# Fitting an antibody to a DUF3892 domain

On one face of this DUF3892 domain-containing protein, an aromatic patch lies beside a helix bearing both acidic and basic side chains. An antibody Fv covers the patch, the helix and the turn that follows it, and reaches toward the target's N-terminus. All structures and binding effects here are computed estimates, with no experimental test behind them.

Target sequence: MTMPATHEITCINKSDRQNPHERITHIGGKAGGENGGGPWKITQEKAIDGIEAGTWAFYVTKNGSRVNVVVATSRYGNKYLKTEADGEQPNNLLSLPECR

Starting antibody: VH: EVQLLESGGGLVQPGGSLRLSCAASGFTFSDYAMSWVRQAPGKGLEWVSSIWVVRGRTYYADSVKGRFTISRDNSKNTLYLQMNSLRAEDTAVYYCARGAGEGNRNAGQLAVWGQGTTVTVSS VL: QAVLTQPASLSASPGASASLTCTLRSGIDLALEVFYWYQQKPGSPPQYLLRYQSDSEKQQGSGVPSRFSGSKDASANAGILLISGLQSEDEADYYCMIYDKKANVFGGGTKLTVL

Predicted starting complex, target first:
Amino acid sequence: MTMPATHEITCINKSDRQNPHERITHIGGKAGGENGGGPWKITQEKAIDGIEAGTWAFYVTKNGSRVNVVVATSRYGNKYLKTEADGEQPNNLLSLPECR
Amino acid sequence: EVQLLESGGGLVQPGGSLRLSCAASGFTFSDYAMSWVRQAPGKGLEWVSSIWVVRGRTYYADSVKGRFTISRDNSKNTLYLQMNSLRAEDTAVYYCARGAGEGNRNAGQLAVWGQGTTVTVSS
Amino acid sequence: QAVLTQPASLSASPGASASLTCTLRSGIDLALEVFYWYQQKPGSPPQYLLRYQSDSEKQQGSGVPSRFSGSKDASANAGILLISGLQSEDEADYYCMIYDKKANVFGGGTKLTVL
Repeated sequence: MTMPATHEITCINKSDRQNPHERITHIGGKAGGENGGGPWKITQEKAIDGIEAGTWAFYVTKNGSRVNVVVATSRYGNKYLKTEADGEQPNNLLSLPECR
Repeated sequence: EVQLLESGGGLVQPGGSLRLSCAASGFTFSDYAMSWVRQAPGKGLEWVSSIWVVRGRTYYADSVKGRFTISRDNSKNTLYLQMNSLRAEDTAVYYCARGAGEGNRNAGQLAVWGQGTTVTVSS
Repeated sequence: QAVLTQPASLSASPGASASLTCTLRSGIDLALEVFYWYQQKPGSPPQYLLRYQSDSEKQQGSGVPSRFSGSKDASANAGILLISGLQSEDEADYYCMIYDKKANVFGGGTKLTVL
């Protein structure tokens, strides 16, 4: 069984849209996570595609613990990222600082 | 021994149709994503289509969308590629390749390949 | 612009090393990409060699000698296949691949000649 590479998300970029499902445009992280490879930033769409294909997995660190990131579907049928600990809205991700 | 064996290639005129088959053995076929990859004479590898395990999602290269259909029959351990509206640029050796297994979503890893079947589209 | 670009050919001497590059299109982030490498000998199907994302996230294909290894070159925005201690049987076509936009995207391939 081949396991996907796992990366920590440490920052996001947001649009100015009101709907929380649509606000995240990018996720990013830093070198030194489980995955190495230096600082990175990708679109939410690319992240979702890779998660669904098994290319990579993501987590956030909250209160010293890892929380897995999953793909969710809004009531309008649009895919977005949230943590497993989140309800419908991706609040653990939305609380991250802006990527530079 | 894990084996993939393609068949169904041949000579066909432009606009024609062919159905390729890939017989799988030596592994639990239904646990694996499967792909078709082609290689035109003297050219490189070109991904054509994949079918995933979960929900049987299918994906296609832009060059074949609307003309080719990937499918599988898990009871027969067989992958298929239905090719319609064939064009000269579809001439290639078509390979069947095994992708990610159950519980593993690394769809980019094509670890096992068949020997290929040749499709020639010519007037 | 092609998603992945490989030089068409490369020559190296027996016992030397060959560094095969696979350059990403501008706008694709190198750090997260997972590069898959395949070898194809004349008249044969491709064979999976290895994948490389980072030194902590890599995988050697079954039976693939350790003289084959992956890396990345940040200055070139590229994945690298390194073949050390070149042997005559390493003469083959080499393809890189990434997963992008729901597609398995291959480079154009490099013909390695061992002279």

Numbering runs sequentially along each chain rather than following an antibody scheme. At the start, light-chain L32 sits against target H7, W40, I42, W56 and F58, while light-chain E33 and D100 pair with target K46. The heavy chain gathers around target E52, A53 and G54, where the helix ends.

## The light-chain rim

The first variant combines light-chain E57N and K101S. E57 rests against target A5, and K101 grazes target D49. The pair is predicted to be harmless but brings no gain, so it is not kept. Both new residues make similar contacts, suggesting that neither charge is essential, although light-chain S54 loses a hydrogen bond to the backbone of target N35.

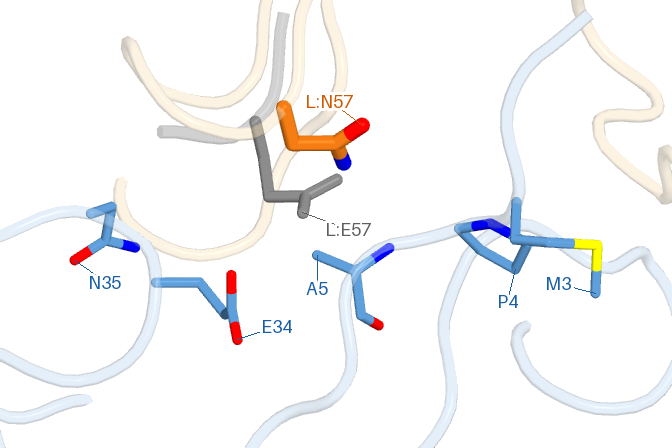
Light-chain E57N near target A5, E34 and N35, with the old side chain gray, the new one orange and the target blue. Throughout, dashed lines are the polar contacts of just the one model drawn; the text goes by what most predictions agree on, which may be fewer bonds.

Next come heavy-chain Q109S and light-chain S54L and Y99D. Q109 has no consistent contact, S54 bonds to target N35, and Y99 leans on target A53. Predicted affinity decreases sharply, and the antibody cannot be placed reliably. Leucine lacks serine's hydroxyl, and aspartate puts a charge where a ring met a methyl group, so either could be responsible.

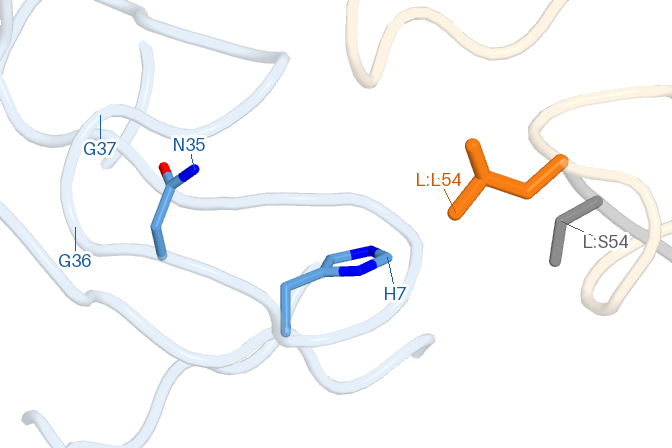
Light-chain S54L beside target H7, N35 and G36.

## CDR-H3 and the end of the helix

Heavy-chain G103I and N106E alter a glycine with no lasting contact and an asparagine that touches target T2 and bonds, backbone to backbone, with target A53. The combination is predicted to be very harmful. No trustworthy pose emerges, perhaps because added bulk or charge unsettles the loop.

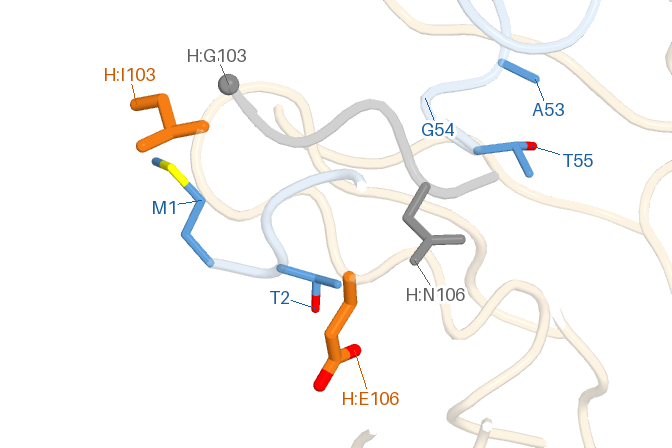
Heavy-chain N106E and G103I, overlaid on the earlier pose, with target T2, A53 and G54.

Another variant joins heavy-chain R105H to light-chain V34K and D100G. R105 lies against target G54, V34 against target T55, and D100 forms a salt bridge with target K46. Predicted affinity is much lower, and the new contacts are uncertain. Removing a charge partner while adding a lysine at a packing site is plausibly costly.

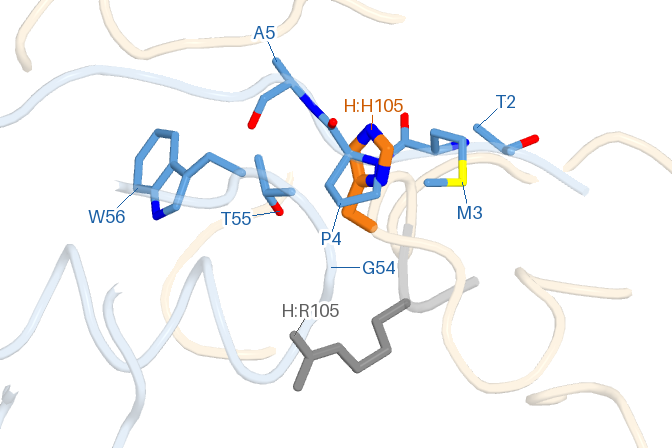
Heavy-chain R105H, placed on the earlier pose, near target T2, G54 and T55.

Heavy-chain R105E reverses the charge next to target G54, while light-chain R51K changes a framework residue that brushes target T2. Together they are predicted to be strongly harmful, leaving no dependable pose. Neither arginine had a salt bridge to the target, so the contacts offer little explanation.

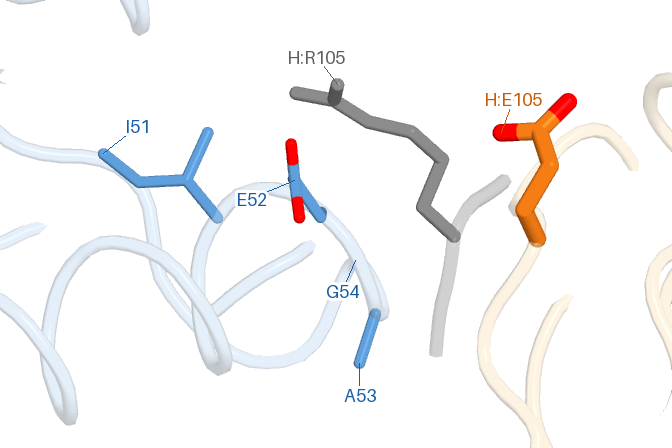
Heavy-chain R105E alongside target E52, A53 and G54.

## From the helix to the aromatic patch

Heavy-chain W52Y shrinks the ring covering target E52 and A53. With it comes light-chain D29S, at a residue that touches target W40 and bonds to the backbone of target K41. Predicted affinity decreases greatly, and the binding geometry is unresolved. Shorter side chains might lose their reach, but the pair does not separate the effects.

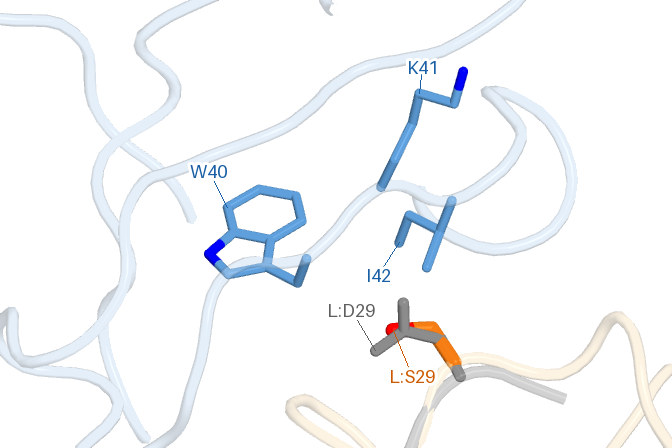
Light-chain D29S next to target W40, K41 and I42.

Heavy-chain E102L and N106Y replace residues that skim target M1 and contact target T2 and A53, respectively. This variant's predicted affinity is far lower. Its pose is unreliable, though one possibility is that tyrosine is too bulky where the two backbones meet.

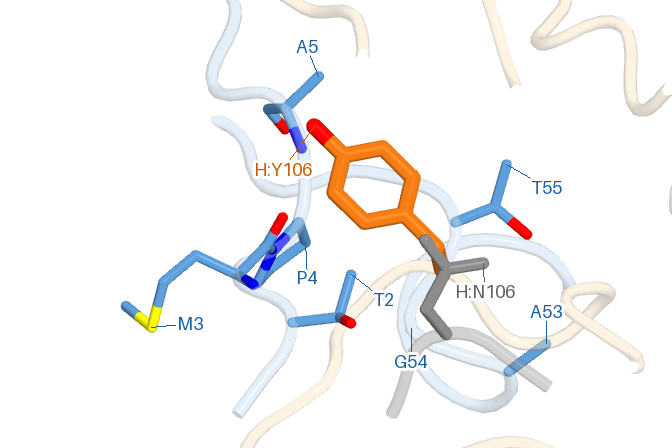
Heavy-chain N106Y, superimposed on the earlier pose, among target T2, A53 and G54.

Light-chain D29Y and L32Y put rings at the edge and centre of the aromatic patch, where both original residues touch target W40. They are predicted to be very harmful, and no clear arrangement results. A surface that accommodates leucine may have no room for larger aromatic side chains.

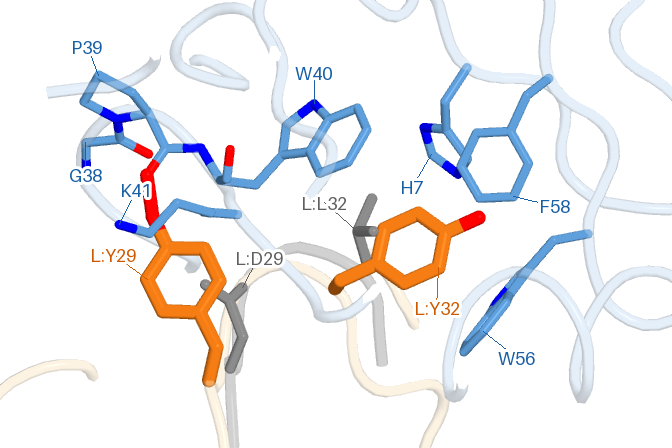
Light-chain L32Y and D29Y with target H7, W40, W56 and F58.

## CDR-H2 and its neighbouring loops

Heavy-chain W52Y and G108S are now combined with light-chain E57N. W52 covers target E52 and A53, G108 has no persistent contact, and E57 meets target A5. Predicted affinity is much higher, and all three substitutions are carried forward in the best design so far.

Y52 still touches target A53, N57 stays on target A5, and S108 just reaches target T55. Backbone bonds from heavy-chain N106 and A107 to target A53 disappear, as does the light-chain S54 bond to target N35. Instead, heavy-chain N106 bonds to the target backbone at T2 and G54, and heavy-chain N104 does so at E52. This reseating of CDR-H3 may explain the gain, but no single substitution can take the credit.

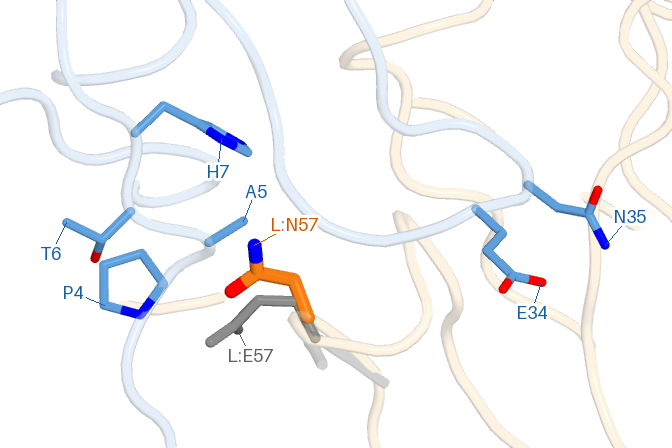
Light-chain E57N close to target A5, H7 and N35.

From this design, heavy-chain R57K and N104P change two partners of target E52. R57 forms a salt bridge with it, despite target K79 nearby, and N104 bonds to its backbone. Predicted affinity decreases steeply, with no reliable pose. Lysine may not reproduce arginine's geometry, and proline both restricts the loop and removes hydrogen-bond donors.

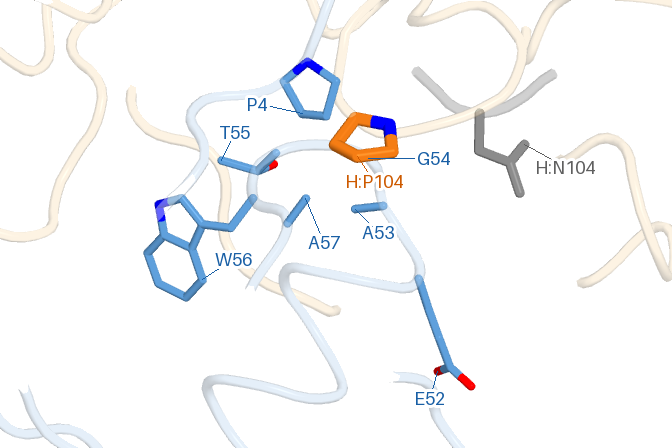
Heavy-chain N104P, laid over the earlier pose, near target E52, A53 and G54.

Heavy-chain V54N and light-chain L30V affect residues without regular target contact. The pair is predicted to be helpful and joins the best design so far. Neither new residue engages the target steadily, but heavy-chain A107 regains its backbone bond to target A53, and light-chain K102 recovers the salt bridge to target D49 that it had at the start. Heavy-chain R57 no longer sits near the like charge of target K79, while heavy-chain N104 loses its bond to target E52. The benefit appears indirect, possibly through loop positioning.

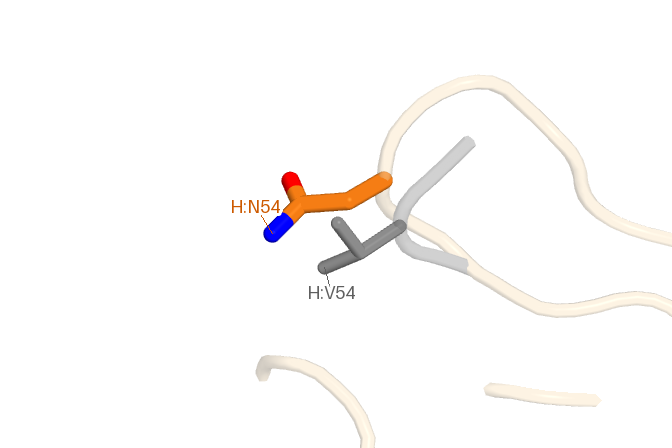
Heavy-chain V54N, with no target residue near enough to draw.

## Around the target's N-terminus and turn

Heavy-chain G101Q enlarges a residue that grazes target T2, and light-chain S54L replaces a serine that is again bonded to the backbone of target N35. Predicted affinity is far lower, and the contacts cannot be assigned. Both variants containing S54L fare poorly, which suggests a role for the hydroxyl, although neither isolates it.

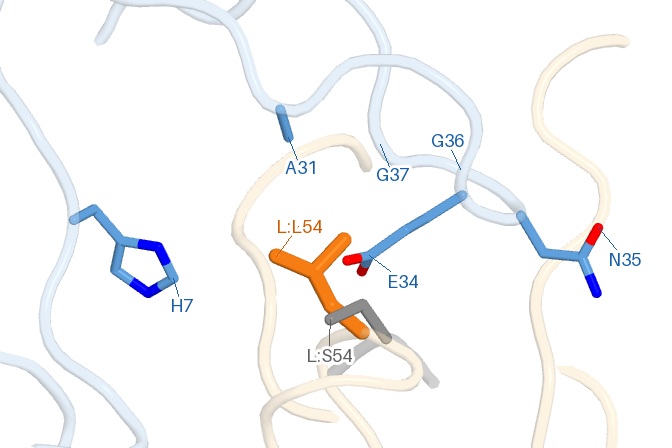
Light-chain S54L facing target E34, N35 and G36.

Heavy-chain R105W and S108T modify glancing contacts: R105 with target T2, M3 and G54, and S108 with target A53 and T55. The substitutions are predicted to be highly harmful. The pose is uncertain, but a rigid indole or an extra methyl group could crowd the loop.

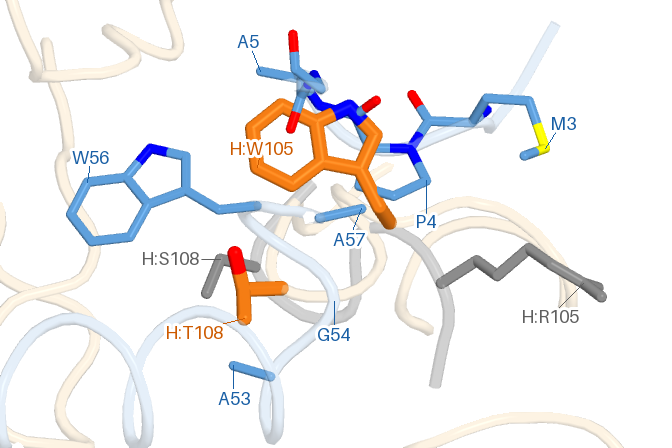
Heavy-chain R105W and S108T, overlaid on the earlier pose, with target M3, A53 and G54.

Heavy-chain N106S arrives with light-chain Q53Y and K102R. N106 now bonds to the target backbone at T2, M3 and G54, Q53 rests on target A5 and H7, and K102 pairs with target D49. Predicted affinity decreases greatly, leaving the placement in doubt. Serine may be too short to replace asparagine's amide, though the other changes could also contribute.

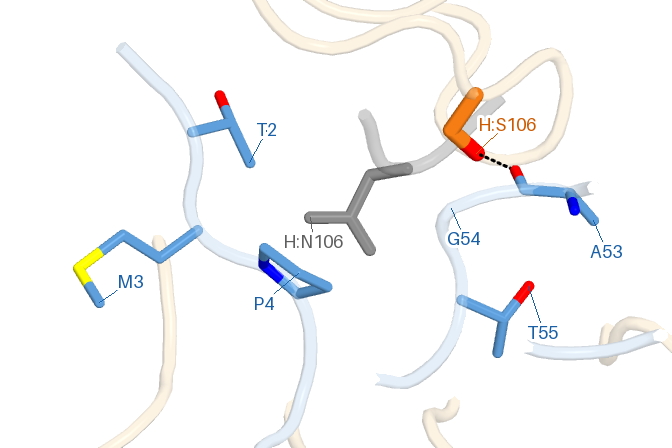
Heavy-chain N106S beside target T2, M3 and G54.

## The flanks and the CDR-H3 backbone

Heavy-chain Y52W restores tryptophan at the contact with target A53, alongside heavy-chain Y59K and light-chain A31M. Y59 lightly touches target E52, and A31 skims target P39 and W40. The trio is predicted to be very harmful.

W52 keeps the A53 contact, K59 has no stable partner, and M31 only brushes the surface. Hydrogen bonds appear from heavy-chain Q109 to target T2 and from light-chain Y99 to target D49. However, heavy-chain N106 loses its bonds to target M3 and G54, and heavy-chain A107 its bond to target A53, losses that probably outweigh the additions.

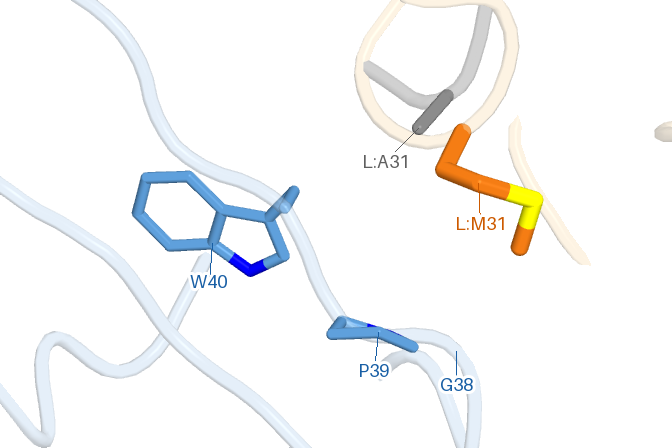
Light-chain A31M by target G38, P39 and W40.

Heavy-chain N104T adds branching at a residue that grazes target E52 through G54, while heavy-chain N106Q lengthens the amide side chain facing target T2 and M3. Predicted affinity is much lower, with no convincing pose. Glutamine preserves the chemistry, so exact reach may matter, unless threonine is what disturbs the loop.

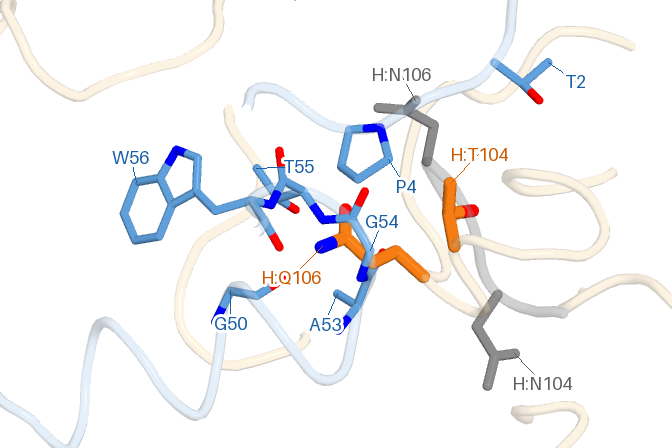
Heavy-chain N106Q and N104T, placed on the earlier pose, near target T2, A53 and G54.

Heavy-chain N104G and A107G remove side chains from a residue skimming the helix end and one whose backbone bonds to target A53. Predicted affinity decreases sharply. G104 loses steady contact, G107 no longer makes the bond, and heavy-chain N106 merely rests on target G54, losing its bonds there and to target M3. Light-chain Y99 gains a bond to target D49 and takes over the target T55 contact from light-chain V34. Glycine can form the same backbone bonds as alanine, so excess flexibility is a likely cause.

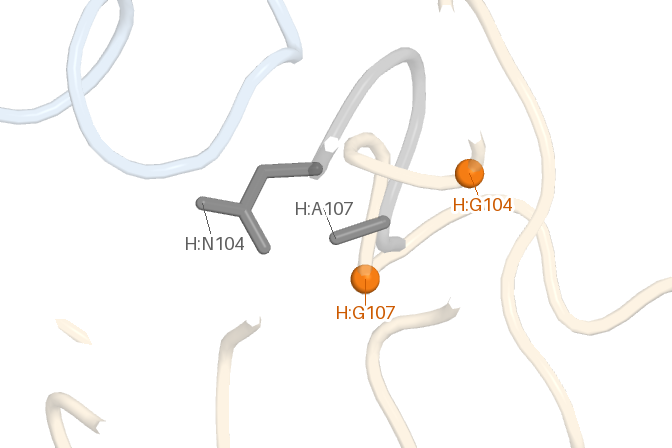
Heavy-chain N104G and A107G, with the old binder laid onto the new pose and no target residue close enough to show.

## The interface as a whole

The best design overall carries heavy-chain W52Y, V54N and G108S with light-chain L30V and E57N. Its predicted affinity is much higher than the starting antibody's, and its interface is modelled with confidence.

Final antibody: VH: EVQLLESGGGLVQPGGSLRLSCAASGFTFSDYAMSWVRQAPGKGLEWVSSIYVNRGRTYYADSVKGRFTISRDNSKNTLYLQMNSLRAEDTAVYYCARGAGEGNRNASQLAVWGQGTTVTVSS VL: QAVLTQPASLSASPGASASLTCTLRSGIDVALEVFYWYQQKPGSPPQYLLRYQSDSNKQQGSGVPSRFSGSKDASANAGILLISGLQSEDEADYYCMIYDKKANVFGGGTKLTVL

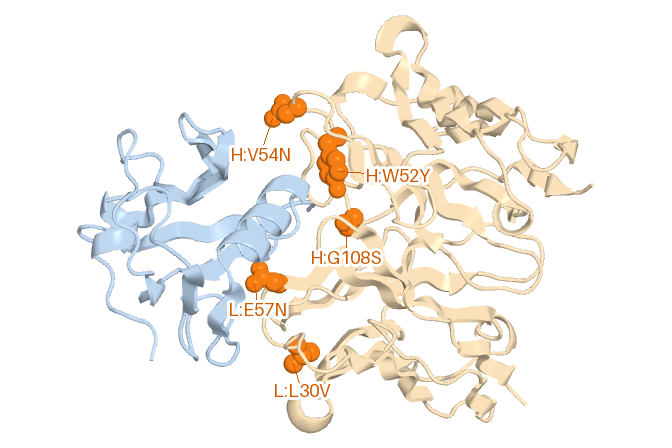
The final complex, with the target pale blue, the antibody pale orange and side chains that differ from the start as orange spheres.

The predictions favor a compact hydrophobic side chain on the aromatic patch, supplied by light-chain L32. Along the helix they favor complementary charges: acidic light-chain E33 and D100 for target K46, and basic light-chain K102 for target D49. Rings at heavy-chain Y52 and light-chain Y99 cover target A53, heavy-chain R57 engages target E52, and a small polar residue at light-chain position 54 suits the backbone of target N35.

The target's exposed backbone appears to call for a precisely shaped CDR-H3, with heavy-chain N106 linking the N-terminus to target G54 and heavy-chain A107 bonding to target A53. Every variant changes several residues, so these individual preferences remain inferences. On balance, the predictions favor keeping that asparagine and the neighbouring heavy-chain R105, and avoiding bulky rings on the aromatic patch, lost charge partners along the helix, and new glycine or proline in the part of CDR-H3 that meets the turn.